Engineer: The target is an HdeA/HdeB family chaperone from Aestuariivirga sp.

Target sequence: MTMQRTLAAAAISALAFAMPAAAETVDMATVKCAELETMKEDEVNFMFSWLLGYAGGQASDTTIDLGSMDSVGKSIGEYCAENPDVGLVSAVTYVLSE

Starting nanobody, numbered sequentially along the chain: QVQLVESGGGLVQTGDSLRLSCAASGRTSRLKAMGWFRQAPGKERELVAAINLGGGSTYYADFAKGRFTISRDNAKNMLYLRMSSLKPEDTAVYYCAASFLSNPRILGFFASYWGQGTQVTVSS

Analyst: Every structure and every effect on binding here is a computed prediction, not a measurement.

Engineer: The first trial is Phe100Ile, in the binder's CDR3 loop, where the ring rests against the target's Glu78. What is the effect on binding?

Analyst: Negative, and strongly so in the prediction. No reliable binding pose emerges. Isoleucine branches close to the backbone, which may suit this spot poorly, though one lost contact hardly explains so large a drop.

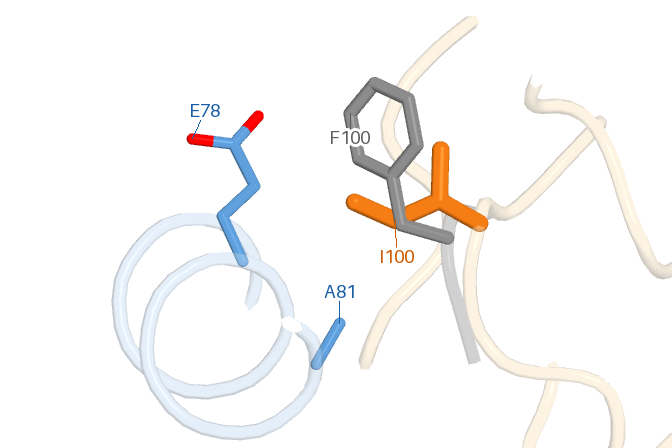
Phe100Ile beside the target's Glu78 and Ala81, with the old side chain gray, the new one orange and target residues blue. In every panel, a dashed line is a polar contact in that particular model; the text counts only contacts that most of the models share.

Engineer: Next come Phe109Ile and Phe110Trp, both in CDR3. Phe109 lies against the target's Glu41, Val44 and Asn45, and Phe110 against its Leu36, Val44, Gly73, Ile76 and Gly77. How does binding shift, if at all?

Analyst: It shifts far downward in the model, with no dependable pose. Tryptophan may be too bulky for the hydrophobic patch under position 110, but the two replacements aren't separated.

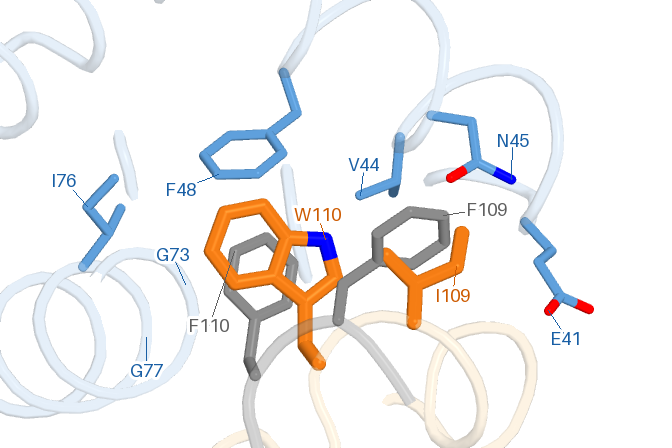
Phe109Ile and Phe110Trp with the target's Glu41, Val44, Asn45, Phe48, Gly73, Ile76 and Gly77.

Engineer: Take Asn103Asp with Ser112Ala, also in CDR3. Asn103 hydrogen-bonds to the target's backbone at Leu36, Glu37 and Met39, while Ser112 touches its Lys74 and hydrogen-bonds to its Glu78. Which way does binding move?

Analyst: Steeply downward, by prediction, and the complex becomes uncertain. Aspartate's side chain cannot donate hydrogen bonds to backbone carbonyls, and alanine has no hydroxyl, so either could be responsible.

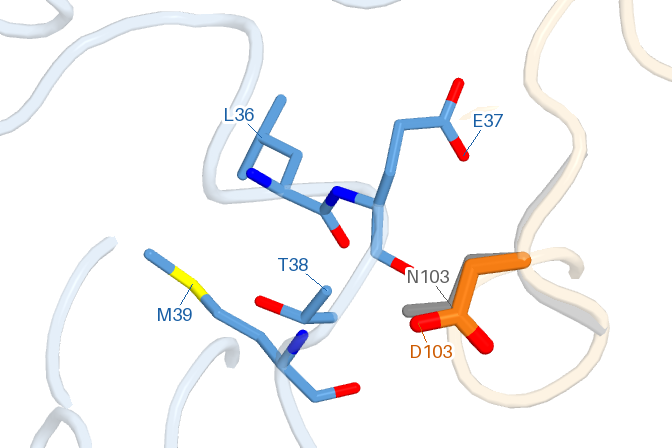
Asn103Asp, laid onto the parent's pose, with target residues Leu36 through Met39.

Engineer: Ile106 in CDR3 touches the target's Leu36 and Val44, and Phe109 shares that Val44 contact. Do Ile106Thr and Phe109Tyr improve affinity?

Analyst: No, predicted affinity drops sharply, and the binder finds no convincing placement. Each replacement brings a hydroxyl toward a partly hydrophobic surface, which may be costly if it finds no partner.

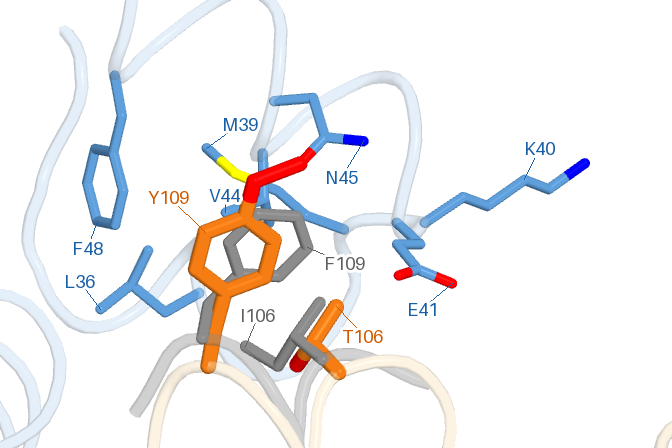
Ile106Thr and Phe109Tyr near the target's Leu36, Glu41, Val44, Asn45 and Phe48.

Engineer: Tyr59 in CDR2 only grazes the target's Glu41, while Asn103 holds the target's backbone. What is the effect of Tyr59Val with Asn103Ser?

Analyst: Strongly negative, as computed, without a trustworthy pose. Serine is probably too short to reproduce the amide's hydrogen bonds, although Tyr59Val may contribute. The starting design remains the parent.

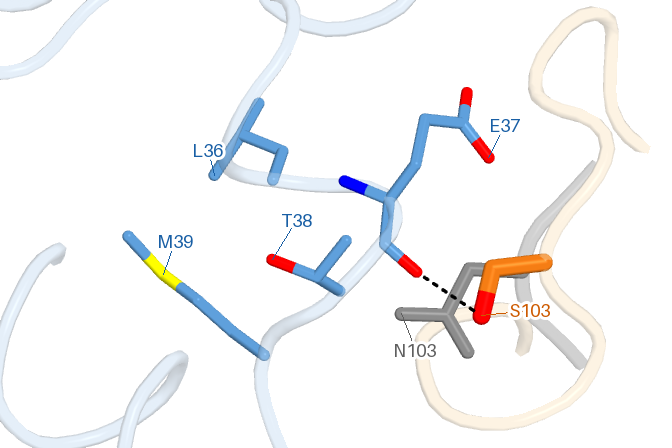
Asn103Ser beside the target's Leu36, Glu37, Thr38 and Met39.

Engineer: In CDR3, Ser102 hydrogen-bonds to the target's Glu37 through both backbone and side chain, and Arg105 brushes its Met39, Lys40 and Glu41. How does binding shift with Ser102Arg and Arg105His?

Analyst: It shifts upward in the prediction, so this becomes the parent. Arg102 keeps the backbone bond and adds packing and a salt bridge with Glu37, while His105 settles against Lys40. Pairing a positive charge with glutamate and removing one beside lysine could both help.

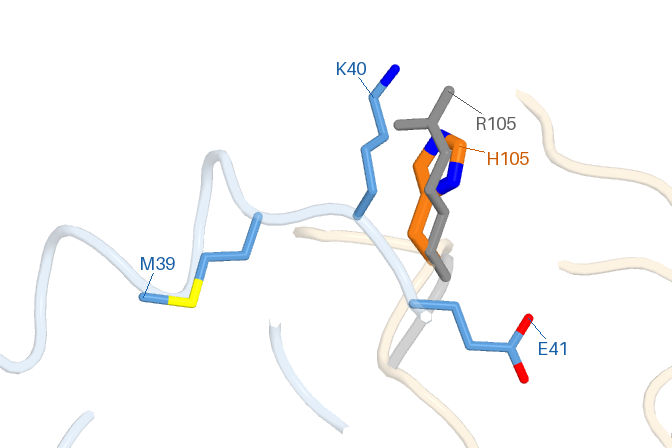
Arg105His beside the target's Met39, Lys40 and Glu41.

Engineer: Now Ile106Val and Phe109Asn. The isoleucine covers the target's Leu36 and Val44, and the phenylalanine its Glu41, Val44 and Asn45. In what direction does binding go?

Analyst: Upward, according to the model, and both replacements carry forward. Both residues still touch Val44, Asn109 hydrogen-bonds to Asn45, and the binder's Leu101 now reaches Leu36. A polar partner may suit Asn45 better than a ring does, though the credit belongs to the pair.

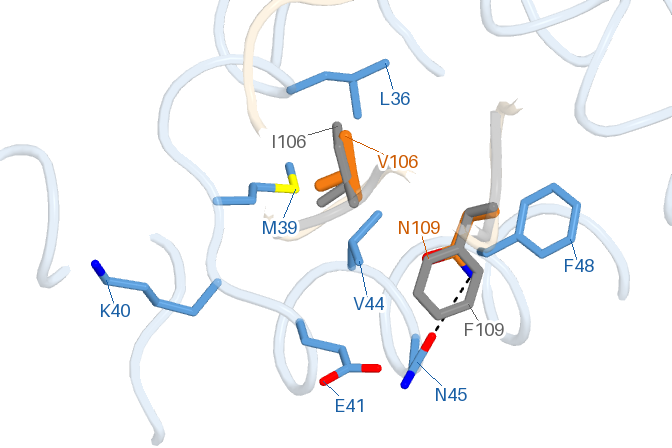
Ile106Val and Phe109Asn near the target's Leu36, Glu41, Val44, Asn45 and Phe48.

Engineer: In this parent, Arg102 lies along the target's Glu37, and Phe110 contacts the target's Phe48 as well as its earlier partners. Do Arg102Tyr and Phe110Tyr raise affinity?

Analyst: No, expected affinity falls a long way, and the pose is unresolved. One replacement removes the charge beside Glu37, and the other probably pushes a hydroxyl into hydrophobic surroundings.

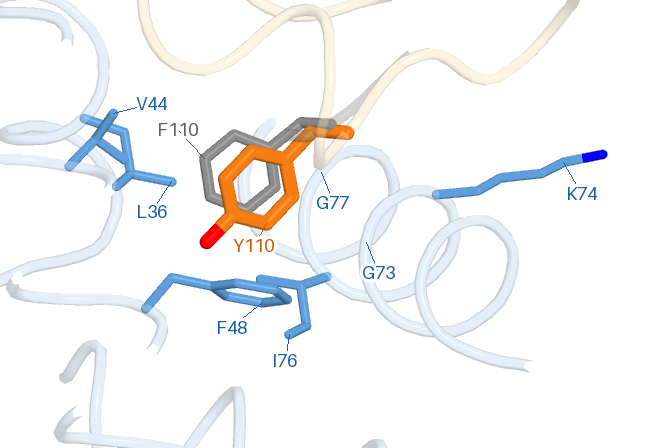
Phe110Tyr, laid onto the parent's pose, among the target's Leu36, Val44, Phe48, Gly73, Ile76 and Gly77.

Engineer: What is the effect of Phe110Arg with Ala111Gly? Phe110 occupies that same patch, and its neighbor Ala111 lightly touches the target's Asp70 and Lys74.

Analyst: Very negative in the prediction, with no credible complex. Burying a charge among hydrophobic side chains is usually expensive, and glycine may also loosen the loop.

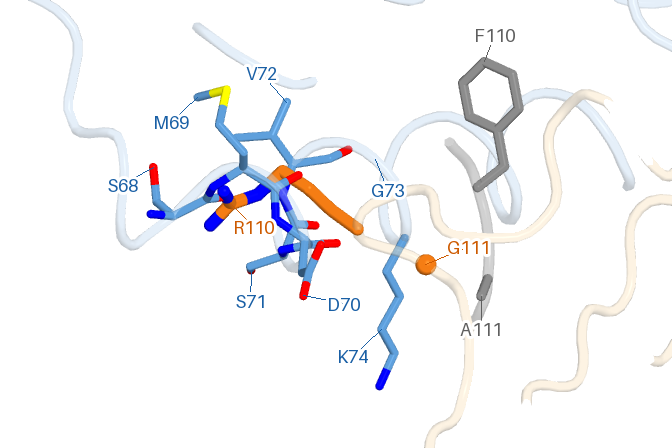
Phe110Arg and Ala111Gly, laid onto the parent's pose, with target residues Ser68 through Lys74.

Engineer: Tyr59 now hydrogen-bonds to the target's Glu41, and Leu101 in CDR3 sits against its Leu36, Glu37, Gly77 and Ala81. How does binding shift with Tyr59Lys and Leu101Ser?

Analyst: It shifts heavily downward, as modelled, and no pose is reliable. Serine would leave much of leucine's space empty, and lysine may not substitute for the tyrosine despite its favorable charge.

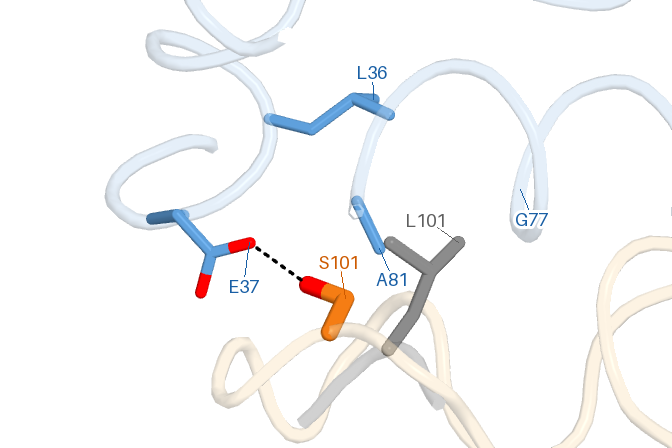
Leu101Ser with the target's Leu36, Glu37, Gly77 and Ala81.

Engineer: His105 leans on the target's Lys40, while Asn109 touches its Val44 and bonds to its Asn45. Where do His105Asp and Asn109Ile move binding?

Analyst: Downward, in the prediction. Asp105 forms a salt bridge with Lys40, and Ile109 contacts Glu41, Val44 and Phe48, but the hydrogen bond to Asn45 is gone. The new contacts apparently don't repay what the pair gives up.

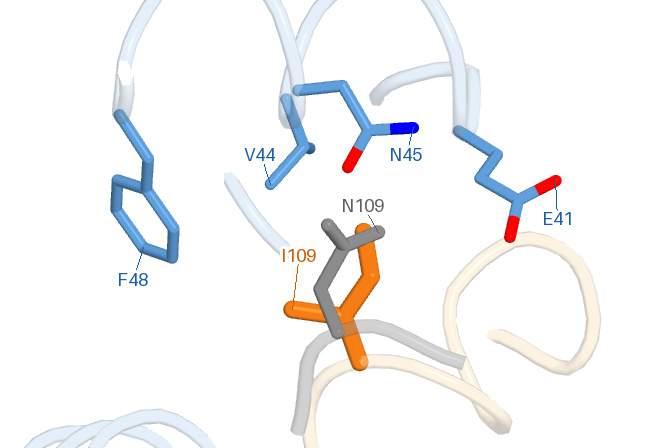
Asn109Ile with the target's Glu41, Val44, Asn45 and Phe48.

Engineer: Phe100 still rests on the target's Glu78. Does Phe100Gln improve affinity?

Analyst: Yes, predicted affinity improves, making this the parent. Gln100 also packs against Glu78, and the binder's Ser112 loses its packing on Lys74. The contacts don't explain the gain, but a flexible polar side chain may suit this acidic surface better than phenylalanine or isoleucine.

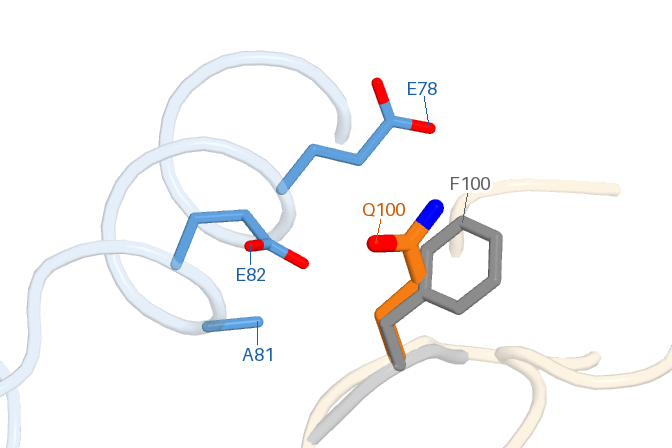
Phe100Gln near the target's Glu78, Ala81 and Glu82.

Engineer: What is the effect of Phe110Ile alone? The ring touches the target's Leu36, Val44, Phe48, Gly73, Ile76 and Gly77.

Analyst: Severely negative, as computed, and the binder has no settled placement. This single replacement suggests that hydrophobicity isn't enough. The site seems to need phenylalanine's size and flat shape, which can lie close against the two helix glycines.

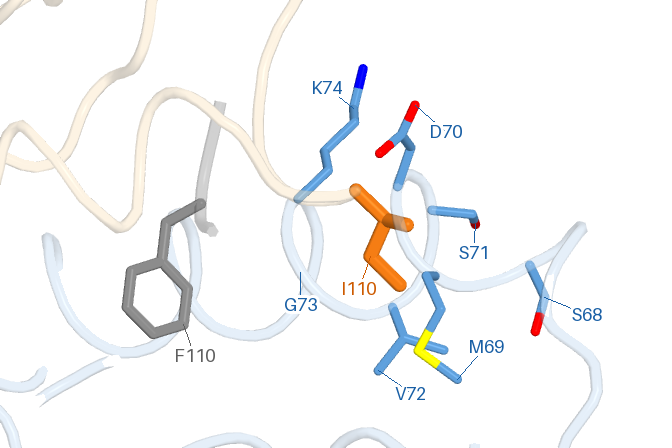
Phe110Ile, laid onto the parent's pose, with target residues Ser68 through Lys74.

Engineer: His105Arg restores the starting residue where histidine meets the target's Lys40. How does binding shift?

Analyst: It shifts downward in the model. Arg105 trades the Lys40 contact for hydrogen bonds to the target's backbone at Thr38 and Met39, and the binder's Ser112 packs on Lys74 again. A positive charge near Lys40 may outweigh those additions.

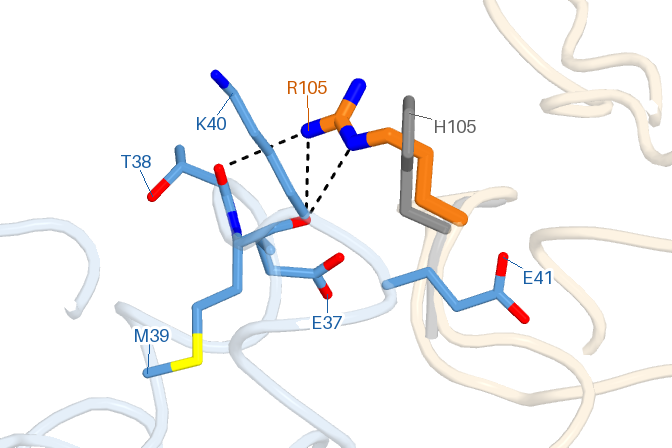
His105Arg beside target residues Glu37 through Glu41.

Engineer: With Gln100 against the target's Glu78 and His105 against its Lys40, which way do Gln100Tyr and His105Leu take binding?

Analyst: Downward, by prediction. Tyr100 keeps the Glu78 contact, but Leu105 only skims Met39, Lys40, Glu41 and Val44, and the binder's Tyr59 loses its hold on Glu41. The looser fit there may account for the drop, though the ring at 100 could share in it.

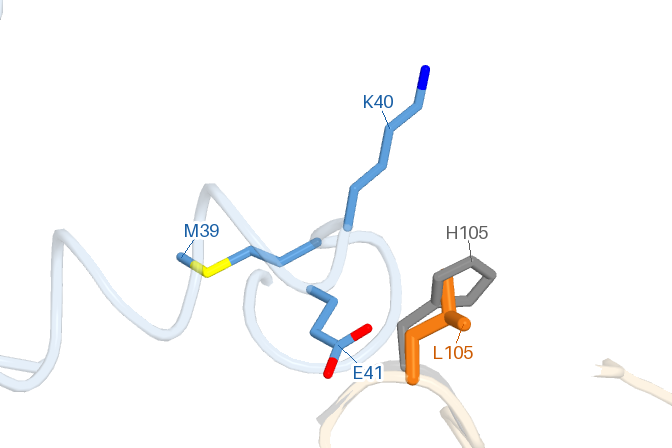
His105Leu beside the target's Met39, Lys40 and Glu41.

Engineer: Gln100 and Ser112 both touch the target's Glu78. The serine also hydrogen-bonds to it and, through its backbone, to the target's Lys74. Do Gln100Met and Ser112Tyr improve affinity?

Analyst: No, computed affinity drops greatly. Both new residues touch Glu78, Tyr112 hydrogen-bonds to it, and the binder's Arg30 gains a salt bridge there. However, the backbone bond to Lys74 disappears and Phe110 loses the target's Phe48, so the added bulk may be displacing the loop.

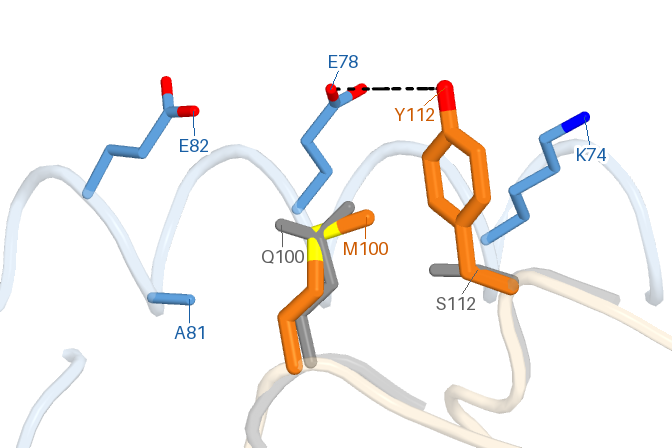
Gln100Met and Ser112Tyr with the target's Lys74, Glu78, Ala81 and Glu82.

Engineer: Arg102 has its salt bridge with the target's Glu37, and His105 its contact with Lys40. What is the effect of reverting both, with Arg102Ser and His105Arg?

Analyst: Strongly negative in the prediction. Ser102 still hydrogen-bonds to Glu37, but the salt bridge is lost and Arg105 makes only glancing contact. The binder's Tyr59 and Phe110 also lose some packing. His105Arg alone costs less, which suggests that Arg102 contributes in its own right.

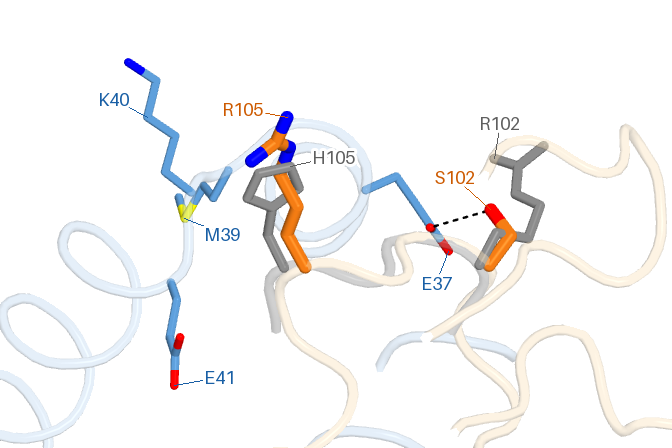
Arg102Ser and His105Arg with the target's Glu37, Met39, Lys40 and Glu41.

Engineer: How does binding shift with Arg102Asn and Asn109Gly? The old side chains engage the target's Glu37 and its Val44 and Asn45, respectively.

Analyst: It shifts far downward, as predicted, leaving the pose in doubt. Asparagine cannot form the salt bridge, and glycine has no side chain to offer Asn45, so the pair probably weakens two attachments at once.

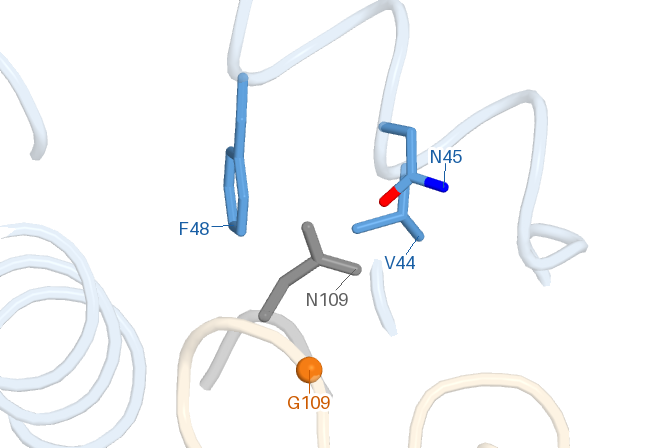
Asn109Gly with the target's Val44, Asn45 and Phe48.

Engineer: Ser112 hydrogen-bonds to the target's Lys74 and Glu78. In what direction does Ser112Glu move binding?

Analyst: Sharply downward in the model. Glu112 touches Gly77 and Glu78 but makes neither hydrogen bond. Elsewhere, the binder's His105, Val106 and Asn109 gain packing, while its Tyr59, Gln100 and Leu101 lose some. A longer, negative side chain beside Glu78 probably forces the loop to adjust.

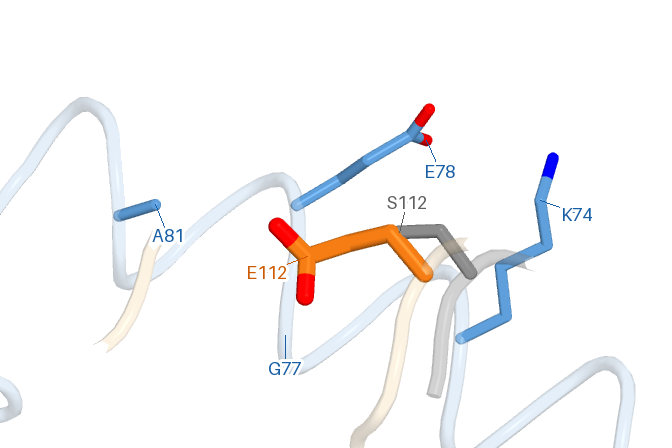
Ser112Glu with the target's Lys74, Gly77, Glu78 and Ala81.

Engineer: Which design comes out best overall?

Analyst: The one carrying Phe100Gln, Ser102Arg, Arg105His, Ile106Val and Phe109Asn. It is predicted to bind far better than the starting design, with a confidently modelled interface.

Its sequence is: QVQLVESGGGLVQTGDSLRLSCAASGRTSRLKAMGWFRQAPGKERELVAAINLGGGSTYYADFAKGRFTISRDNAKNMLYLRMSSLKPEDTAVYYCAASQLRNPHVLGNFASYWGQGTQVTVSS

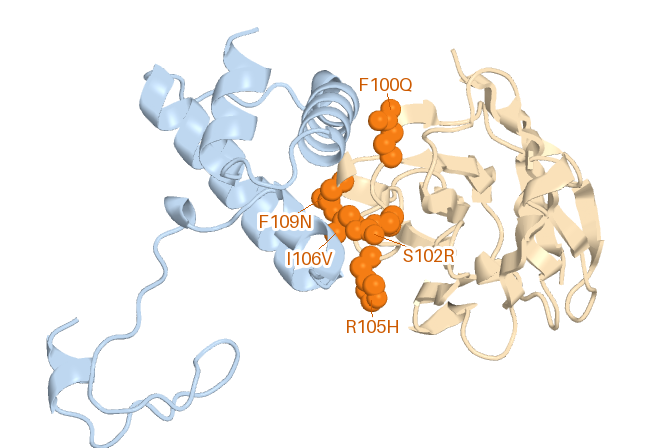
The whole final complex, with the target pale blue, the binder pale orange and side chains that differ from the start as orange spheres.

Engineer: So what does this target want from a binder?

Analyst: The predictions favor a CDR3 with a hydrophobic center and well-matched polar residues around it. Phe110 covers the target's Leu36, Val44, Phe48, Gly73, Ile76 and Gly77, flanked by the binder's Leu101 and Val106. Every variant that replaces Phe110 fares far worse, although only isoleucine is tried alone.

Around that center, they favor arginine at 102 for the target's Glu37, asparagine at 103 for the nearby backbone, histidine at 105 against Lys40 and asparagine at 109 for Asn45. Beside the target's Glu78, they favor glutamine at 100 and a small hydrogen-bonding serine at 112. Outside CDR3, the binder's Tyr59 bonds to the target's Glu41, and framework Arg45 pairs with its Asp70. Support for positions 59, 101, 103, 106 and 109 comes only from paired replacements, and Arg45 is never varied.

They disfavor reshaping Phe110, putting isoleucine at 100 or arginine at 105, and bringing negative charge or bulk to 112. An added salt bridge or hydrogen bond is not enough on its own, since several variants gain one and still lose predicted affinity.